# Shaping a minibinder against a Helicobacter DUF448 protein

The target was a DUF448 domain-containing protein from Helicobacter, or possibly one domain of it: MCVACRGRFLQHTLQRFQVTQNTLCVFSGVGRSFYICAQCYQDPKALRGVMKRYNIQQITESKGV

The starting design was a 94-residue minibinder: SSKRKRKKRANLSPAERAADEAIDVLDFLEENYAHNKELQKLIKRAKTAADKLDFKKTIKITEQIIAVAKANGHDAQADADFVMNIIDIYLANN

Here is the predicted structure of the unmutated complex.
């Protein structure tokens, strides 16, 4: 389930994230995580809502660190 | 859907709002695992605990949901983490 829109998606179509030091990061495999669907990740209003909820100040653009 | 009768939205406390959000995610988990009786029992118990605003118990049962789902070949972690994150954010702010 996407945390931004509460939409139901095929699990493999969702991007999985975590928050580290107020930064939105790709899930490392350890700790709590959540899903954001592709549409909400590209929607500034939806993404800002997630950032406010999780106290996120910045987003990494890393795609496979 | 929630099983308890909810107050009007204008009268919801922060705790009741957090519980209602957690229950909405647990409703999704209940539908997603409709064919697993053990998970159904755990999810219903987690919803009851959230409905009573017993967040310590809600988190404990939600962790059990992750473990039981994994034992059955299911990855419920991120959706269950969403339930627990809703509660943790409420507790951090209250």
């Amino acid at each position: 389930m996407c945390v931004a829109c509460r939409g139901r998606f095929l699990q493999h179509t969702l991007q999985r994230f975590q928050v580290t030091q107020n930064t939105l990061c790709v899930f490392s495999g350890v700790g709590r995580s959540f899903y954001i669907c592709a549409q909400c990740y590209q929607d500034p209003k939806a993404l800002r809502g997630v950032m406010k909820r999780y106290n996120i100040q910045q987003i990494t653009e890393s795609k496979g660190v | 859907s929630s099983k308890r009768k909810r107050k009007k939205r204008a009268n919801l406390s922060p705790a009741e709002r957090a519980a209602d959000e957690a229950i909405d995610v647990l409703d999704f988990l209940e539908e997603n695992y409709a064919h697993n009786k053990e998970l159904q029992k755990l999810i219903k118990r987690a919803k009851t605990a959230a409905d009573k605003l017993d967040f310590k118990k809600t988190i404990k049962i939600t962790e059990q949901i992750i473990a039981v789902a994994k034992a059955n070949g299911h990855d419920a972690q991120a959706d269950a983490d969403f339930v627990m994150n809703i509660i943790d954010i409420y507790l951090a702010n209250n």

All structures and binding effects described here were predicted by computation, not measured.

## The site

The target offered basic side chains, R6, R8, R16, R32 and R53, interspersed with the nonpolar and aromatic surfaces of M1, V3, F34, Y35 and Y54. On helix 1 of the binder, E21 and E31 formed salt bridges with target R6 and R8, respectively, while F28 lay against target M1 and R8. Binder D75, in a loop, engaged target Q11 and R16. Helix 4 supplied most of the remaining interface, from binder A78 beside the target's strands to binder I89 against target R53 and Y54.

Each mutant was made from, and compared with, the best design so far, called the template. Substitutions always refer to binder positions.

## Helix 4 and the binder's loops

D81P, in helix 4, was expected to hurt binding severely. The aspartate had rested against target R32 and hydrogen-bonded to the backbone of target S33, whereas the mutant could not be placed reliably on the target. Proline cannot supply that side-chain bond and lacks the amide hydrogen that a helix needs, so either defect may have been responsible.

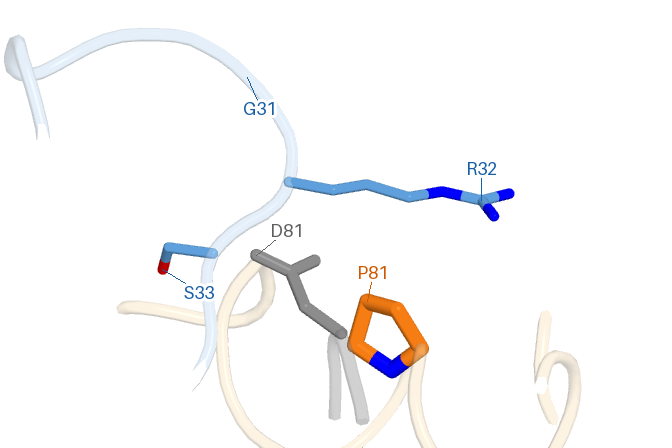
D81P beside target G31, R32 and S33, with the old side chain in gray, the new one in orange and target residues in blue. Here and below, any dashes link polar atoms that lie close in one sampled model; some don't hold up in repeat predictions, and the text doesn't count them.

A34V left predicted affinity about the same. Neither alanine nor valine at this loop position made a lasting contact with the target, so the extra nonpolar surface presumably had nothing to bury itself against. The substitution was not kept.

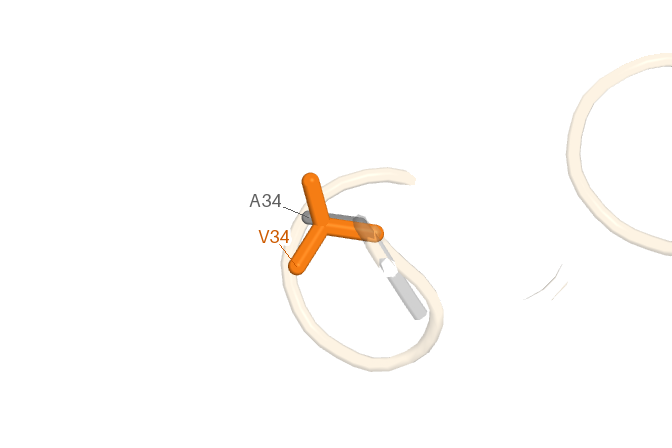
A34V, with no target residue near enough to draw.

With D79W, in helix 4, the modelled interaction became far weaker. D79 had hydrogen-bonded to the backbone of target M1 and leaned on target Y35. With tryptophan there, no dependable arrangement of the complex emerged. An indole ring cannot accept hydrogen bonds as a carboxylate does, and it may also have been too large for the space.

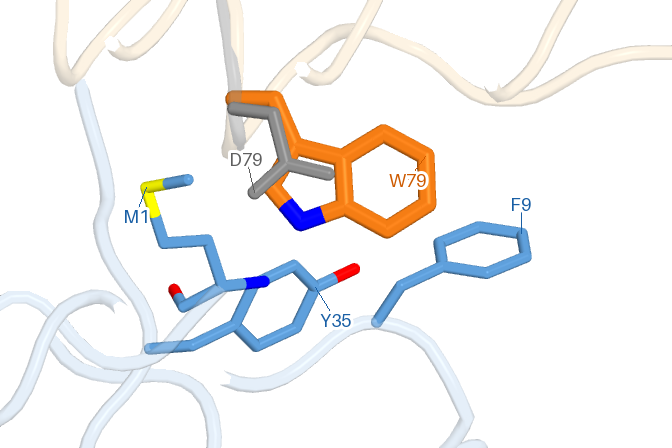
D79W with target M1, F9 and Y35.

Predicted affinity was much lower for A78K, one position earlier in the helix. The alanine had nestled against target R16, F34 and Y35, and the lysine mutant had no well-defined binding mode. A methyl group can fit where a helix approaches a surface closely. Lysine probably crowded this spot, besides bringing a positive charge toward target R16.

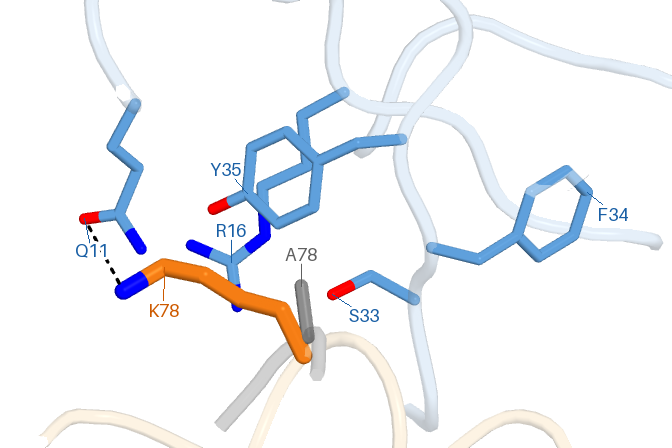
A78K among target Q11, R16, S33, F34 and Y35.

H74E made no appreciable difference to the modelled interaction. Although this loop position adjoined binder D75, neither histidine nor glutamate engaged the target consistently. Adding negative charge without a partner apparently did little, even against so basic a site, and the template kept H74.

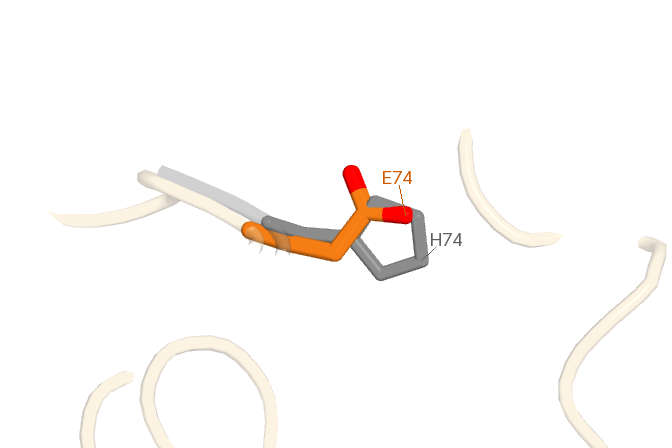
H74E, with no target residue within drawing distance.

A78M, in helix 4, lowered predicted affinity sharply. Methionine still touched target Y35, but lay against target Q11 and L14 in place of R16 and F34. Its neighbors lost contacts too: binder D75 gave up its backbone hydrogen bond to target Q11 and its salt bridge with target R16, and binder D79 came away from target Y35. Since uncharged methionine fared badly, as lysine had, bulk seemed a likely shared cause.

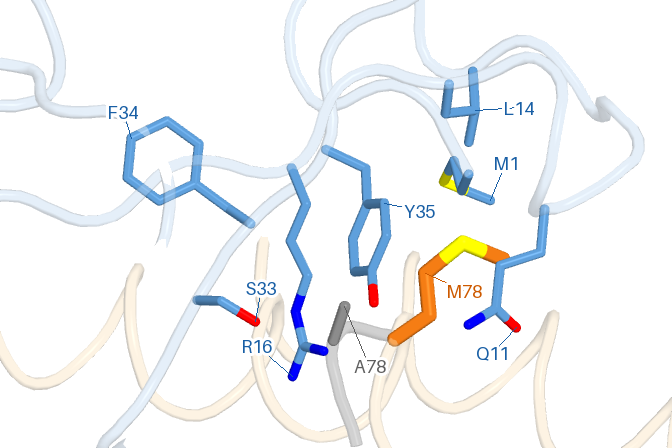
A78M surrounded by target M1, Q11, L14, R16, S33, F34 and Y35.

Farther along helix 4, D88E was expected neither to help nor to hurt. Glutamate formed a salt bridge with target R32, just as aspartate had. The long, flexible arginine could probably accommodate either length of acid. D88 stayed in the template.

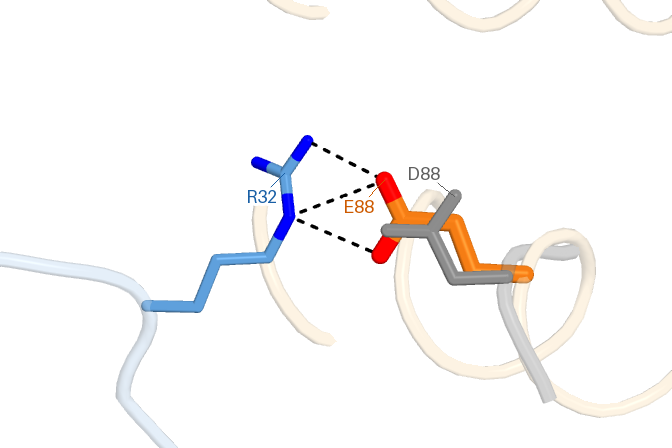
D88E and target R32.

## The surface around target M1

F28R, in helix 1, greatly weakened the modelled interaction. The phenyl ring had lain across target M1 and R8, but the position of the arginine mutant on the target was uncertain. The substitution removed a flat hydrophobic surface and introduced a positive charge near a target arginine, and both changes plausibly contributed.

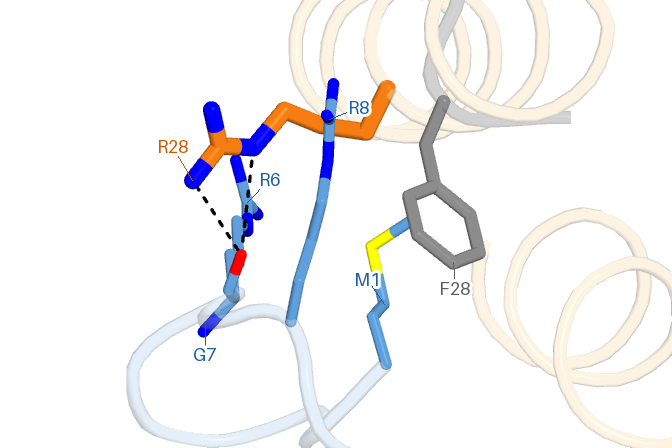
F28R near target M1, R6, G7 and R8.

For F28I, at the same position, predicted affinity was far lower. Isoleucine stayed in contact with target M1 but touched R6 instead of R8. Elsewhere, binder D24 gained a salt bridge with target R6, and binder V25 and D79 settled against target M1, while D79 lost its contact with target Y35. Hydrophobic character alone thus appeared insufficient. Together with F28R, this suggested a need for the reach and flat face of the ring.

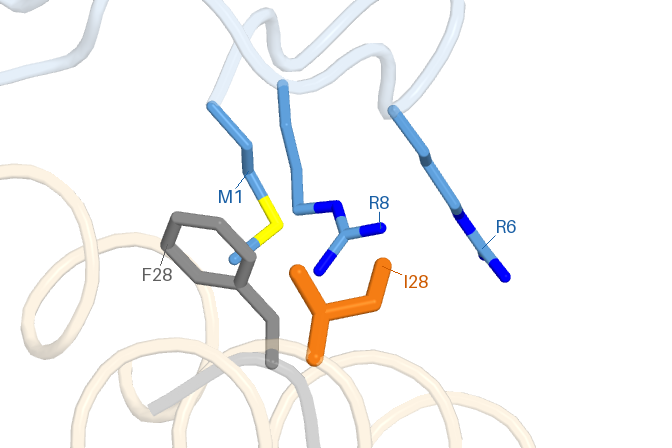
F28I with target M1, R6 and R8.

D79L, in helix 4, was expected to hurt binding badly, and it yielded no trustworthy model of the complex. Leucine is much closer to aspartate in size and branching than tryptophan is, yet its side chain cannot hydrogen-bond to the backbone of target M1. Loss of the carboxylate therefore offered a simpler explanation for both D79 mutants than bulk did. The starting design was still the template.

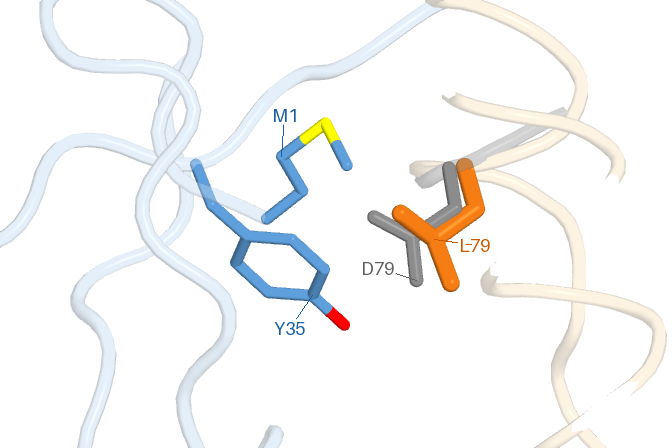
D79L beside target M1 and Y35.

## Target arginines R6, R16 and R8

With D24E, in helix 1, predicted affinity was higher. The aspartate had only grazed target R6, whereas glutamate formed a salt bridge with it. Binder E21 also gained a salt bridge with target R53. Because the charge was unchanged, the benefit probably came from geometry, with the extra methylene group carrying the carboxylate within comfortable reach of its partner. This mutant became the template.

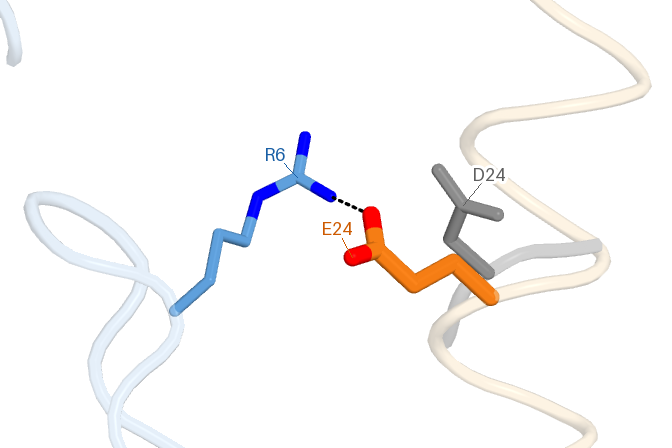
D24E and target R6.

Q77R, in helix 4, made the modelled interaction weaker. Glutamine had hydrogen-bonded to the backbone of target G31. Arginine lost that bond and lay against target R16, bringing like charges close together. The new packing apparently did not make up for the repulsion and the missing bond, and Q77 was retained.

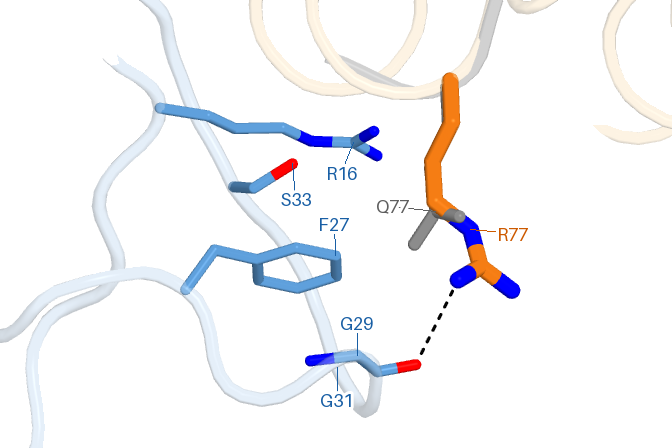
Q77R among target R16, F27, G29, G31 and S33.

Predicted affinity was essentially unchanged by E21D, in helix 1. Glutamate had lain along target R6 and formed salt bridges with target R6 and R53, while the shorter aspartate kept only the bridge to R6. The link to R53 therefore seemed dispensable, though the template kept E21.

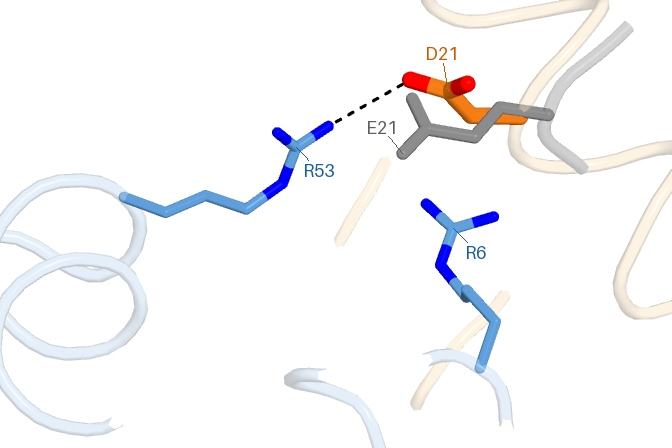
E21D with target R6 and R53.

E31D, also in helix 1, was expected to help binding. Either acid formed a salt bridge with target R8, so the contacts did not explain the difference. One possibility is that the shorter side chain gave up less freedom of motion on pairing. E31D joined D24E in the template.

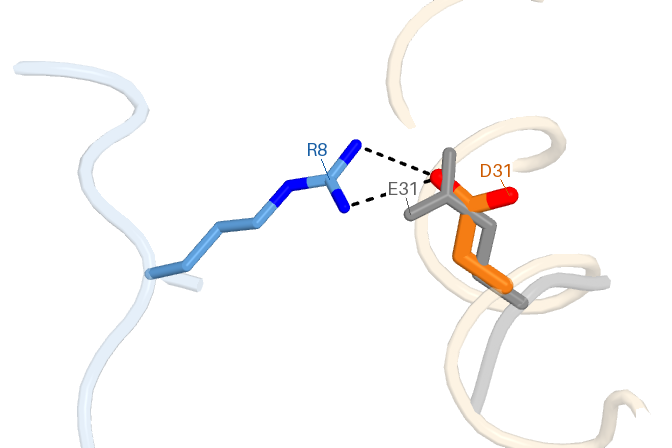
E31D and target R8.

## An outlying loop and the helix 4 face

A10P left the modelled interaction about as strong as before. This loop residue had no persistent contact with the target as either alanine or proline, so any local stiffening presumably mattered little to the interface. It was not carried forward.

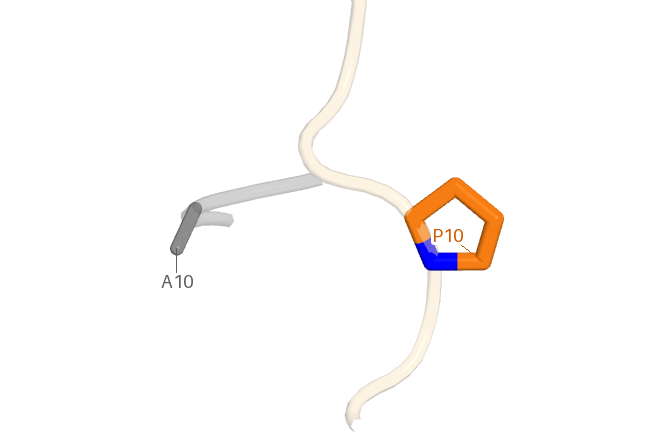
A10P, with the old binder superimposed on the new pose and no target residue close enough to draw.

M84I, in helix 4, had no clear effect on predicted affinity. Isoleucine lay against target R32 as methionine had, but the backbone at position 84 no longer hydrogen-bonded to that arginine. Binder D81 also lost a hydrogen bond to target S33. In return, binder E63 formed a salt bridge with target R32, and binder A78 met target F34. These gains and losses may have cancelled out, and M84 remained.

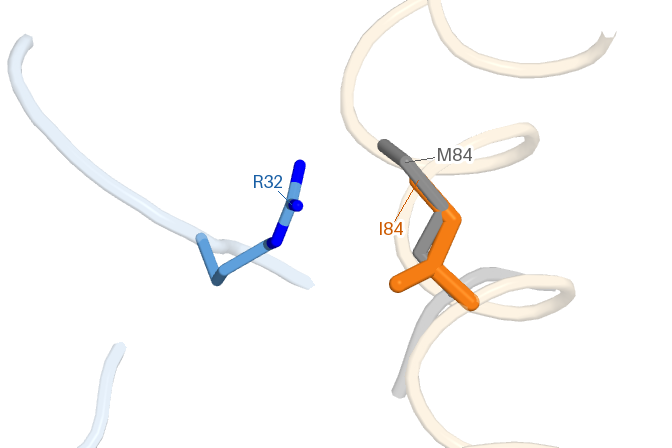
M84I beside target R32.

With A78D, in the same helix, the modelled interaction grew much weaker. In this template the alanine sat against target R16 and Y35, and the mutant found no convincing placement. An acid might have paired with R16, but aspartate is larger than alanine and costly to strip of water. With basic, neutral and acidic replacements all faring poorly, lack of room was the most economical explanation.

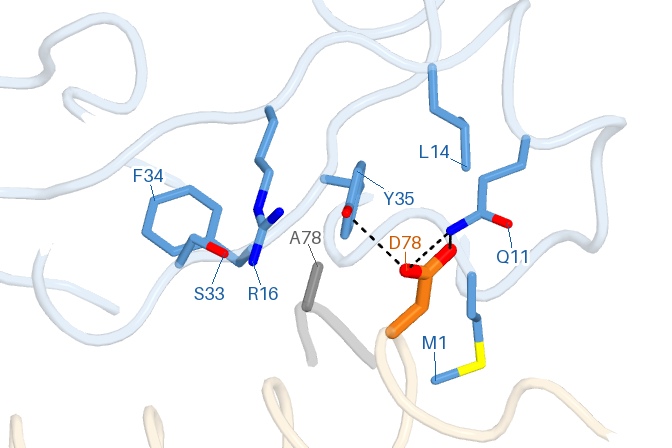
A78D amid target M1, Q11, L14, R16, S33, F34 and Y35.

N85D, also in helix 4, made predicted affinity far higher. Asparagine had hydrogen-bonded to target R32 and rested on target Y54. Aspartate, nearly identical in shape, kept the Y54 contact and turned the hydrogen bond into a salt bridge, which was probably the main source of the gain.

The surroundings adjusted as well. Binder A78 came against target F34, and binder F82 exchanged its contact with target M1 for one with target R53. A hydrogen bond from binder D81 to target S33 was lost, as was that between the backbone of binder M84 and target R32. N85D was taken into the template.

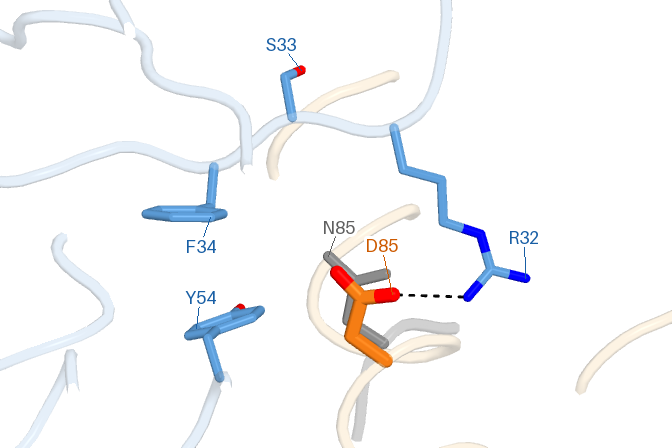
N85D with target R32, S33, F34 and Y54.

R9G was expected to leave binding much as it was. Neither arginine nor glycine at this loop position held a contact with the target, and the positive charge had probably been too distant to matter. The template kept R9.

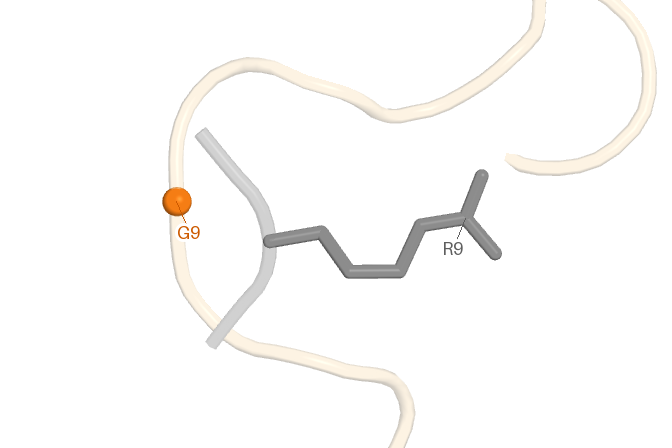
R9G, with no target residue in drawing range.

## The interface as a whole

The best design combined D24E, E31D and N85D, and its predicted affinity was far higher than that of the starting design. Its interface was modelled with confidence.

Its sequence was: SSKRKRKKRANLSPAERAADEAIEVLDFLEDNYAHNKELQKLIKRAKTAADKLDFKKTIKITEQIIAVAKANGHDAQADADFVMDIIDIYLANN

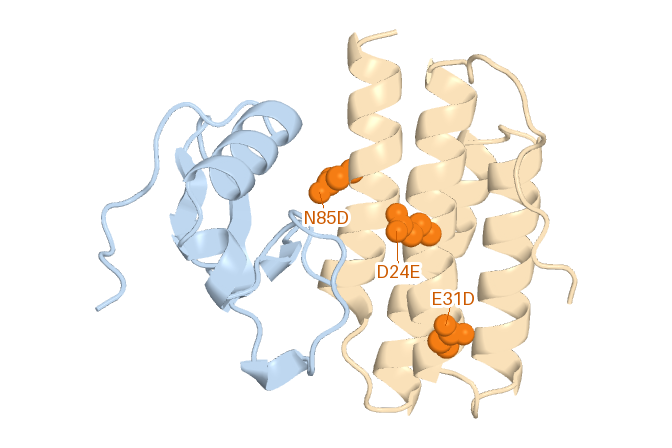
The whole final complex, with the target in pale blue, the binder in pale orange and the side chains changed by D24E, E31D and N85D as orange spheres.

The predictions favored acids positioned to pair with the target's arginines: binder E21 and E24 with target R6, D31 with target R8, D75 with target R16, and D85 and D88 with target R32. The largest computed gain came from making position 85 acidic. The preferred length depended on the location, with glutamate favored at 24, aspartate at 31, and either tolerated at 21 and 88.

Among these charges, the predictions favored a small alanine at binder position 78, an aromatic ring at 28, and polar side chains at 77, 79 and 81 able to hydrogen-bond to the target's backbone. Methionine and isoleucine served about equally at 84. Binder V25, F82 and I89 added nonpolar packing, although they, like D75, were never varied.

Substitutions at loop positions out of contact with the target offered no predicted advantage. The changes to avoid, according to the models, were a larger side chain at binder position 78, loss of the ring at 28, a hydrophobic replacement for D79, proline at 81 within helix 4, and a positive charge directed toward target R16.